The target was a DUF6922 domain-containing protein from a Patescibacteria bacterium, and the binder was a miniprotein of 92 residues. All structures and outcomes described here are computational predictions, and none was checked by experiment.

Target sequence: MSFNVDKRKNEQQGVGMIPNYVRPFLWSYNTDKIDLEKHKDRIVVNVLKFGNKKSTEWVTRHYSENEIKKILEGPVAIELDPKSRAYFELVYDVTIPKKKTINV

Starting binder sequence: MDELISRFLNEGVMVILADTPLTMRQKERVIRRLKKKVTAPLRRILEGAAGKSKEEVFLELIDVISDEMGLDLSNEQLDEVYEIFLKYFPNL

This is the structural model for those sequences.
Amino acid sequence: MSFNVDKRKNEQQGVGMIPNYVRPFLWSYNTDKIDLEKHKDRIVVNVLKFGNKKSTEWVTRHYSENEIKKILEGPVAIELDPKSRAYFELVYDVTIPKKKTINV
Amino acid sequence: MDELISRFLNEGVMVILADTPLTMRQKERVIRRLKKKVTAPLRRILEGAAGKSKEEVFLELIDVISDEMGLDLSNEQLDEVYEIFLKYFPNL
């Protein structure tokens, strides 16, 4: 899945483009082809998991708190490690899904 | 005791959250929610402090807080929070 930089070149400074300081946290994806609405779950979870202060500030400004809560309750958030899960459950007052535990 | 724990958490957790991108409202919410989760275990640690050094008691409190917050504290943060601990629990 790709976000096309050629889609709107001047969006690097505005709505619809991933800021350059966010791109490092999405290295596994073609950031030129990422769509901010279509791929929001991946963007939010990756930035919350790996991001620095500036990238996280952008995510929290661009996506509403309610939108972030819904994303954290969703399937992509399973990727969060236990510490990150504890932190964001506290920050956003949500229950973040875990991988299913097999009978141990 | 719980009022002292509340004051300690107010100041101490604000230090922990100082460099985070959270809004002040989010920081206040984190502190409020954290208090609900950690006040009882912190009270038990403080009530069981006899025979322990202040440093030992402090580290037990920090273990509970950091585990619940999902954060590791830097040495600078630990030093600052320790001074706050001494402020509110000087007679341990």

The site was largely helical. One stretch of the target, from K83 to Y92, presented the hydrophobic side chains of A86, Y87, L90 and V91, with D93 in the adjoining loop. Another, from K53 to E65, was more polar. The starting binder met this surface mainly through its second helix and two loops. Each trial introduced several substitutions into the working design, the best binder found up to that point, so their individual roles could only be inferred.

Trial 1 combined A18R, G48E and L71F. The binder's A18 and G48, in the first and second helices, had no lasting contact with the target, while loop residue L71 rested against target Y87. With these substitutions included, the binder was predicted to fall far short of the starting design. It could not be placed reliably on the target. Phenylalanine is a reasonable partner for tyrosine, so the new charges may have disturbed the binder itself, but this remained conjecture.

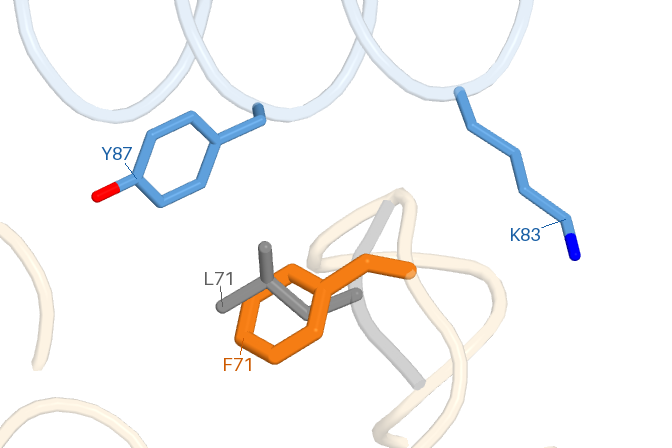
L71F is shown near target K83 and Y87, with the old side chain in gray, the new one in orange and the target's residues in blue. Here and below, any dashes link polar atoms that lie close in one sampled model; some don't hold up in repeat predictions, and the text doesn't count them.

Trial 2 paired L17Y with D72P. In the first helix, L17 grazed target Y87, and loop residue D72 formed a salt bridge with target K83. The computed effect on binding was strongly negative, and no dependable complex emerged. Proline removes the charge and constrains the backbone, while tyrosine needs more room than leucine, so either could have been responsible.

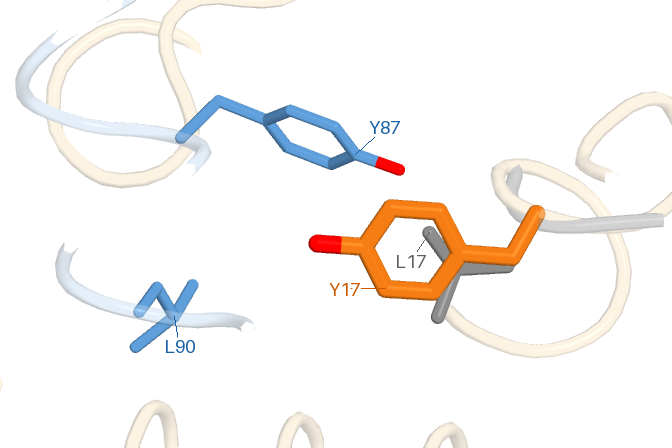
L17Y is shown near target Y87 and L90, with the variant laid onto the earlier design's pose.

Trial 3 introduced D67N, at a third-helix position without steady target contact, and L71Y, at the leucine lying against target Y87. The variant was expected to bind more strongly and became the working design. Y71 kept the contact with Y87, N67 stayed clear of the target, and the binder's Q26 came to rest on target V91. An aromatic ring may have suited Y87, although the phenylalanine variant had fared badly in different company, and removing the charge at 67 could also have helped.

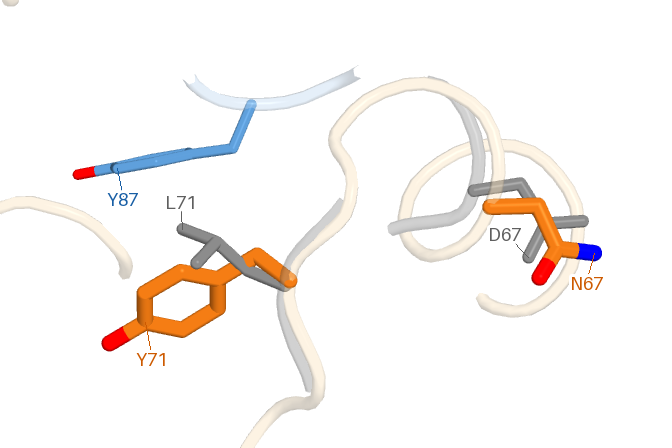
L71Y and D67N are shown with target Y87.

Trial 4 tested K37R and G70M. K37, in the second helix, lay against target L90, and loop residue G70 brushed target K83, A86 and Y87. Predicted binding deteriorated sharply relative to the working design. The binding mode became uncertain, leaving no contacts to explain the loss, though a long methionine may have been hard to accommodate in place of glycine.

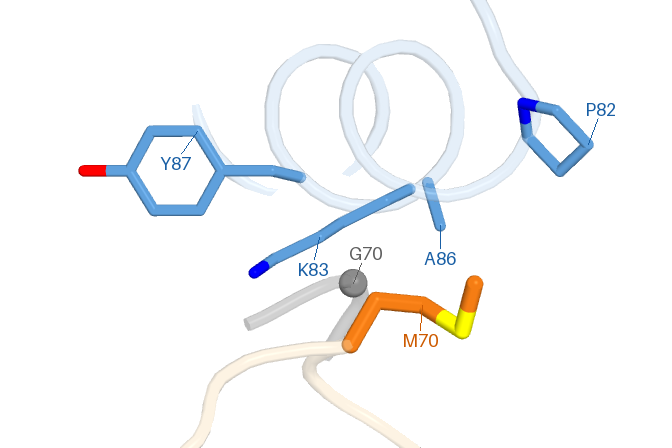
G70M is shown beside target P82, K83, A86 and Y87.

In trial 5, D19W replaced a loop aspartate that formed a salt bridge with target K53, and N67L altered a residue away from the contact surface. Carrying both, the binder was predicted to perform far below the working design. No trustworthy arrangement of the chains was found. Tryptophan cannot supply the counter-charge for a lysine, which offered one plausible explanation.

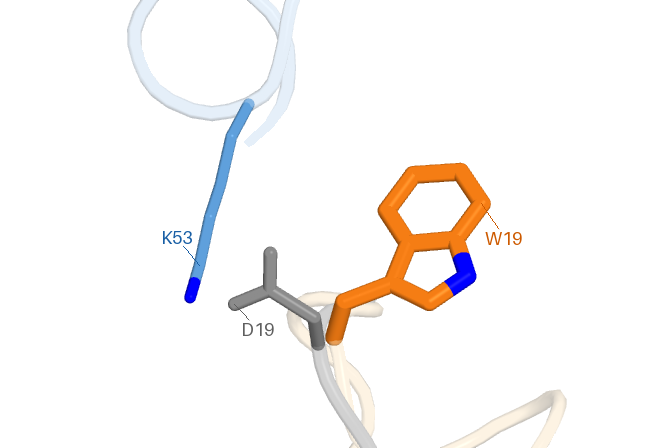
D19W is shown with target K53, the variant being laid onto the earlier design's pose.

Trial 6 made Q26V and R29D in the second helix. Q26 touched target V91, while R29 formed a salt bridge with target E65 and a hydrogen bond to the V91 backbone. The calculation was heavily unfavorable for binding and gave no settled pose. Aspartate could reproduce neither arginine interaction, and would have brought a negative charge toward the target's acidic E65 and D93.

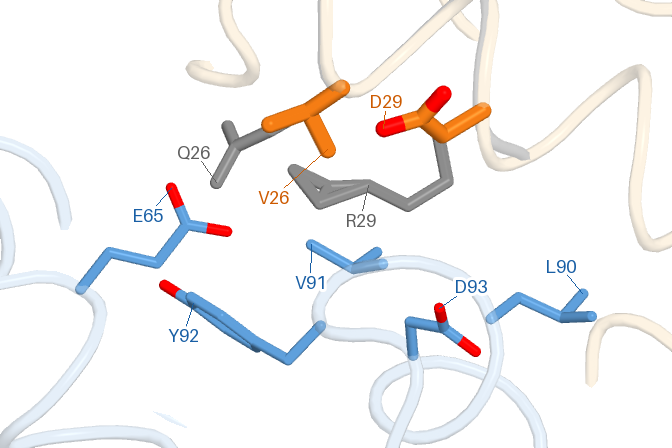
R29D and Q26V, laid onto the earlier design's pose, are shown with target E65, L90, V91, Y92 and D93.

Trial 7 combined D19Q and K37N, replacing the partners of target K53 and L90, respectively. Much weaker binding was expected of this variant, whose position on the target was unresolved. Glutamine lacks the aspartate's charge, and asparagine lacks the long aliphatic stem with which lysine can cover a leucine, so both contacts may have suffered.

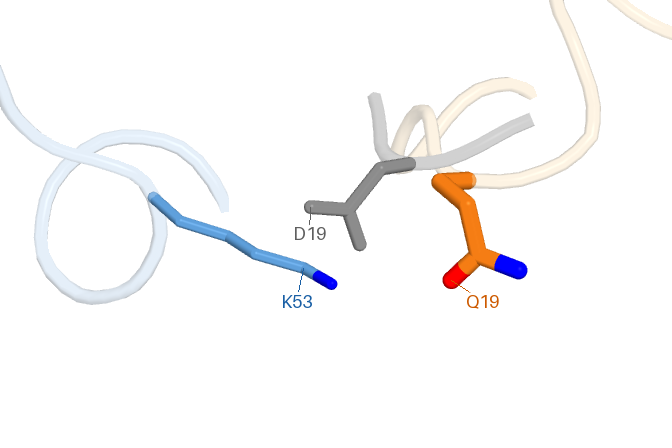
D19Q is shown with target K53.

Trial 8 brought together R33N, E68Y and G70P. R33, in the second helix, lay along target L90 and D93 and formed a salt bridge with the latter. E68, in the third helix, only skimmed target A86 and L90, as G70 did K83, A86 and Y87. Modelled binding improved, and all three substitutions entered the working design.

N33 hydrogen-bonded to the backbone of target L90 and nestled against that residue, Y68 covered target A86 and L90, and P70 met target Y87. The binder's L34 and M69 also gained contact with L90 and Y87, respectively. These gains apparently outweighed the loss of the salt bridges to target D93 and K83 and of K37's hold on L90. A closer fit around the hydrophobic helix, perhaps helped by a stiffer loop, was the likely reason.

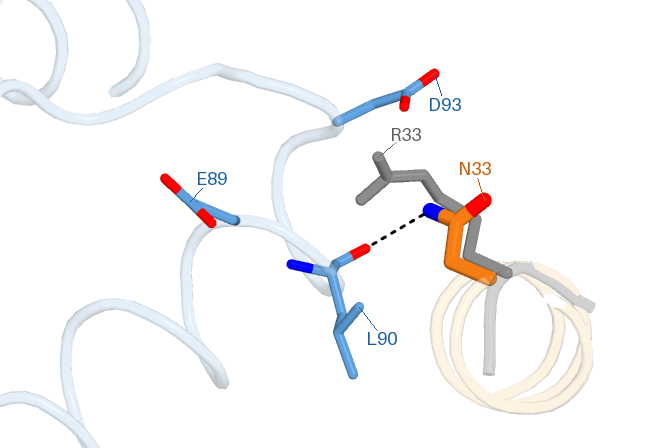
R33N is shown with target E89, L90 and D93.

Trial 9 applied R29L and N33F to the binder residues that hydrogen-bonded to the backbone of target V91 and L90, the arginine also pairing with target E65. With this pair present, predicted binding fell far below that of the working design. The complex could not be modelled with confidence. Neither new side chain can form hydrogen bonds, suggesting that hydrophobic bulk was no replacement for polar contacts at this end of the target helix.

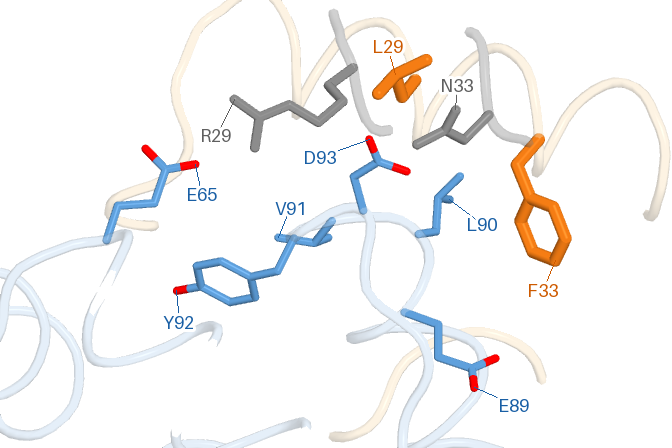
R29L and N33F are shown with target E65, E89, L90, V91, Y92 and D93.

Trial 10 changed the same two hydrogen-bonding residues through R29H and N33Y, and added Y68H at the tyrosine covering target A86 and L90. The computed outcome was strongly negative, with no reliable placement of the binder. Although the new side chains can form hydrogen bonds, they probably lacked the appropriate reach, and histidine at 68 offered less hydrophobic surface.

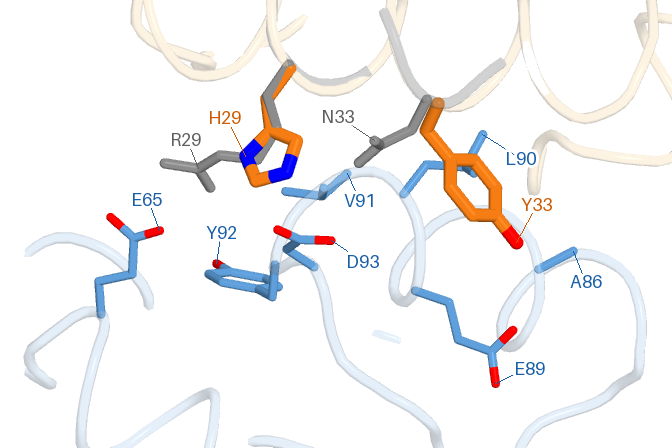
R29H and N33Y, laid onto the earlier design's pose, are shown with target residues including E65, L90, V91 and D93.

Trial 11 introduced L22F and M69F in the two contacting loops, where L22 touched target V91 and M69 touched target Y87. The variant was predicted to bind more strongly and was adopted as the working design. F22 spanned both V91 and Y87, and F69 retained the contact with Y87. The binder's L17 and Y71 also settled against Y87, and P70 reached target K83. The larger rings seemed to complete a hydrophobic enclosure around the target tyrosine.

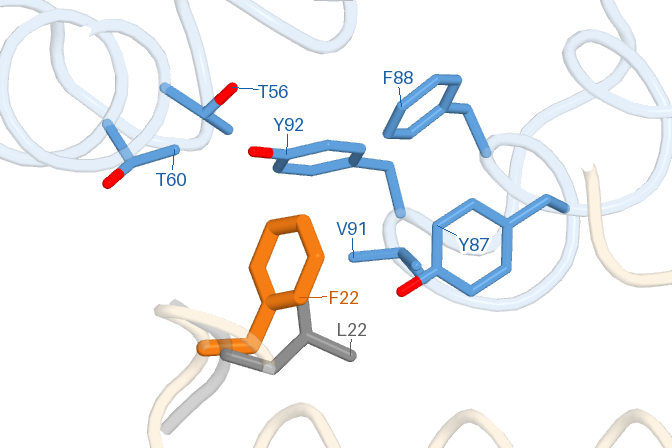
L22F is shown among target T56, T60, Y87, F88, V91 and Y92.

Trial 12 paired D19E, at the partner of target K53, with F69P, at a ring adjoining target Y87. Predicted binding declined steeply. E19 preserved the salt bridge and added a backbone hydrogen bond with K53, but P69 barely reached target K83 and Y87. P70 lost contact with target K83 and S84, and Y71 with Y87. The damage therefore appeared to lie in the loop that now held consecutive prolines.

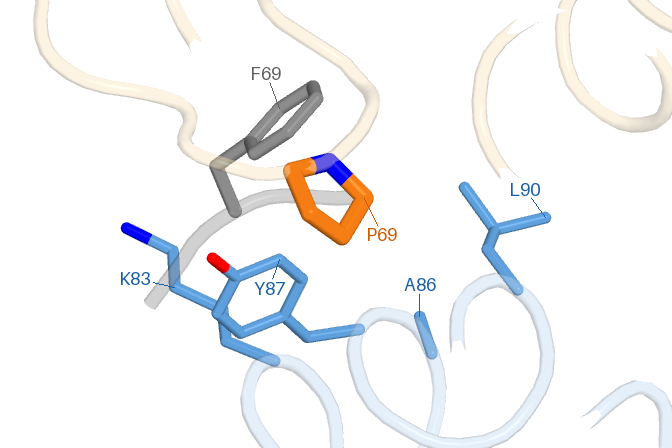
F69P is shown with target K83, A86, Y87 and L90.

Trial 13 combined R29F, K37N and Y68E. R29 engaged target E65 and the V91 backbone, K37 now only grazed target L90, and Y68 covered target A86 and L90. With these substitutions, the binder was expected to lag far behind the working design. No credible pose was obtained, presumably because the arginine's polar contacts and the tyrosine's hydrophobic cover were removed together.

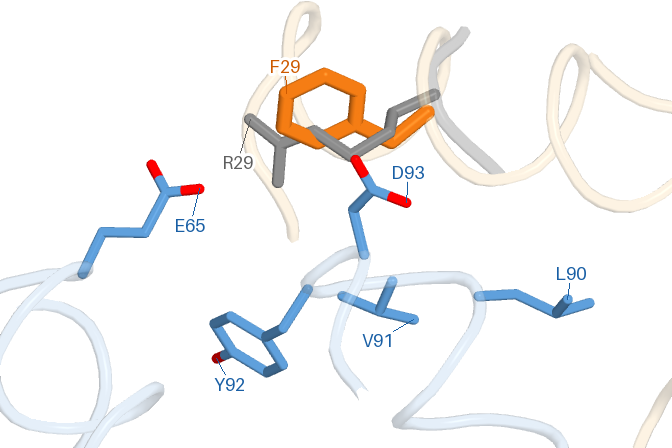
R29F is shown with target E65, L90, V91, Y92 and D93.

Trial 14 tested L17Y and P21G. L17 rested on target Y87, and loop residue P21 lay against target K53, T56 and E57. The calculation indicated a large loss of binding. Y17 still met Y87, but G21 made only glancing contacts, and the salt bridge from D19 to target K53 disappeared. New contacts from F22 to target L48 and T56, and from Q26 to target V91, did not compensate. Glycine may have loosened the loop that positioned D19, although tyrosine at 17 could not be cleared of blame.

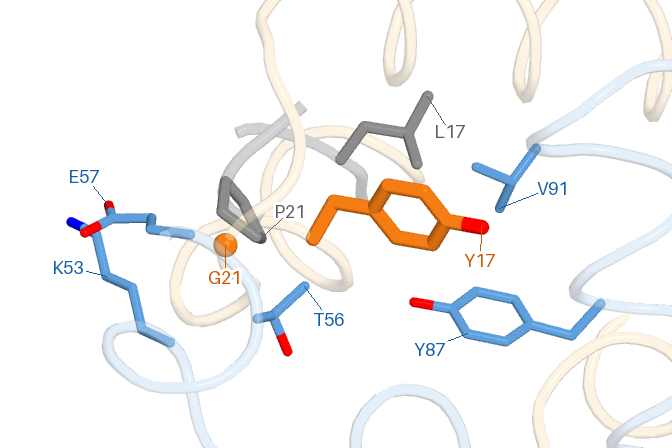
P21G and L17Y are shown with target K53, T56, E57, Y87 and V91.

Trial 15 made F69V and P70A, where F69 touched target Y87 and P70 touched target K83, S84 and Y87. The variant was expected to bind more weakly, though the decline was less severe than in the preceding trial. V69 only brushed K83 and Y87, while A70 kept S84 and Y87 but lost K83. The smaller side chains probably filled the same space less completely.

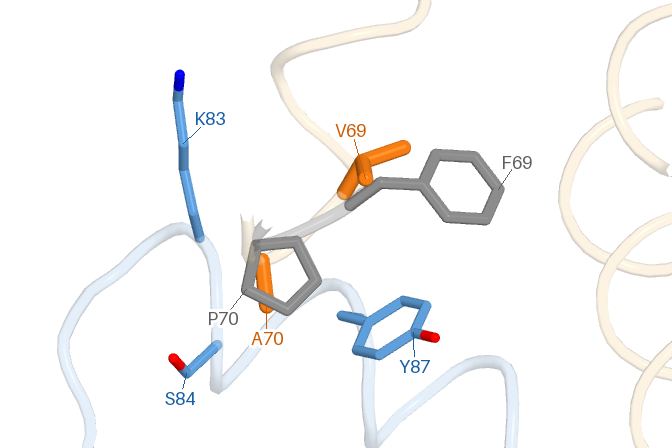
P70A and F69V are shown with target K83, S84 and Y87.

Trial 16 combined F22Y, at the ring spanning target Y87 and V91, with R29I, at the arginine bound to target E65 and the V91 backbone. Modelled binding worsened relative to the working design. Y22 kept both contacts, whereas I29 merely grazed target L90 and V91. Loss of the arginine's polar interactions was the likelier cause, perhaps cushioned by a new salt bridge between the binder's R32 and target D93.

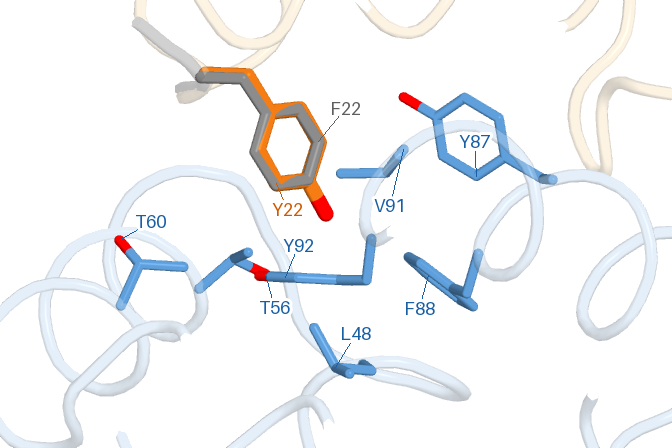
F22Y is shown among target residues including T56, T60, Y87, F88 and V91.

In trial 17, F22L restored the original leucine beside target Y87 and V91, and L34E replaced a second-helix leucine touching target L90. With both included, the binder was predicted to be far weaker than the working design. L22 reached only V91, and E34 made no sustained contact. L17 lost target Y87, V30 lost target V91, and R29 lost its salt bridge, despite gains from P21 to target T60 and Q26 to V91. A smaller side chain and a charge beside L90 seemed to have unsettled the hydrophobic center.

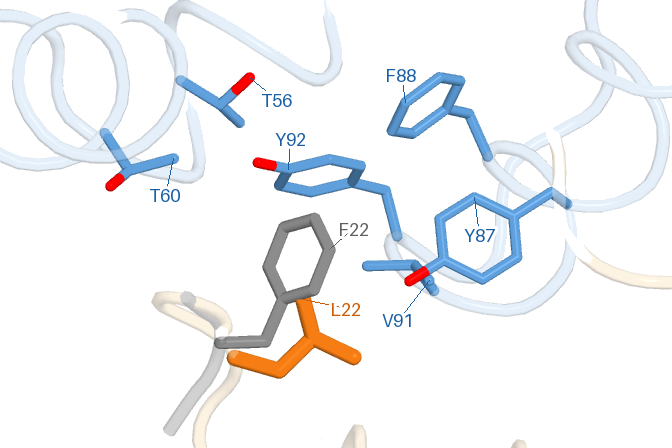
F22L is shown among target T56, T60, Y87, F88, V91 and Y92.

Trial 18 introduced Y68N and P70G, replacing the cover over target A86 and L90 and the proline against target K83, S84 and Y87. The computed effect was strongly unfavorable. N68 and G70 barely met the target, and Y71 left Y87, although F69 gained target L90. Reduced hydrophobic surface and a more flexible loop were both plausible causes.

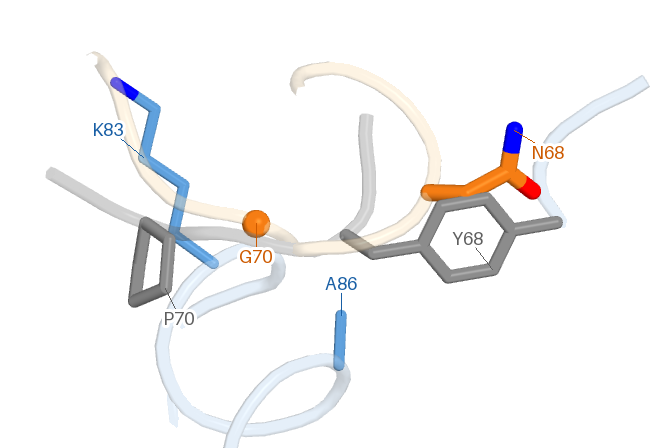
P70G and Y68N are shown with target K83 and A86, the old binder being laid onto the new pose.

Trial 19 combined T20W, N33Q and S66Q. Loop residue T20 lightly touched target K53 and Y87, N33 hydrogen-bonded to the backbone of target L90, and S66 in the third helix skimmed target K83. Much weaker binding was predicted. W20 pressed against K53 and Y87, and Q66 remained marginal, but Q33 lost the hydrogen bond. P70 left target K83, and Y71 traded Y87 for a hydrogen bond to the backbone of target G51. Tryptophan may have displaced Y71, while glutamine appeared too long to mimic asparagine.

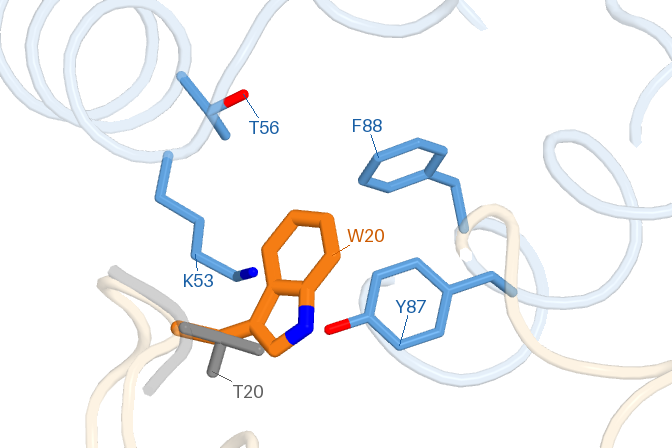
T20W is shown with target K53, T56, Y87 and F88.

The best design overall was that of trial 11, which carried L22F, R33N, D67N, E68Y, M69F, G70P and L71Y. It was predicted to bind far better than the starting design, and its interface was modelled with confidence.

Final binder sequence: MDELISRFLNEGVMVILADTPFTMRQKERVIRNLKKKVTAPLRRILEGAAGKSKEEVFLELIDVISNYFPYDLSNEQLDEVYEIFLKYFPNL

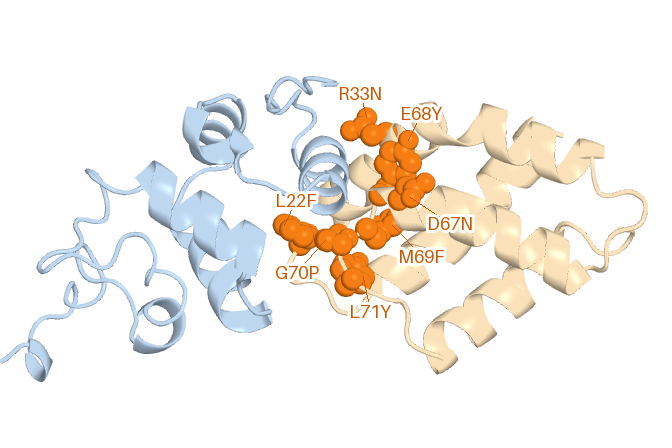
The whole final complex is shown with the target in pale blue, the binder in pale orange and the side chains that differ from the start as orange spheres.

Taken together, the predictions favored a binder that enclosed the target's hydrophobic helix. Target Y87 was surrounded by the binder's L17, F22, F69, P70 and Y71, while target A86, L90 and V91 were covered by Y68, L34, V30 and F22. The preferred designs had aromatic side chains at binder positions 22, 68, 69 and 71, leucine at 17 and 34, and proline at 21 and 70. Around this center, they placed an acid at 19 opposite target K53, arginines at 25 and 29 opposite target E65, and a short asparagine at 33. R29 and N33 also bonded to the backbone at the end of the target helix, whereas the initial salt bridges to target K83 and D93 appeared dispensable.

With the caveat that no substitution was tried alone, the predictions argued against replacing R29, enlarging N33, removing the charge at 19 or adding bulk at 17 or 20. They likewise disfavored glycine in place of either proline, smaller side chains at 68 and 69, and acidic residues at 34 or 68, where the binder faced target L90.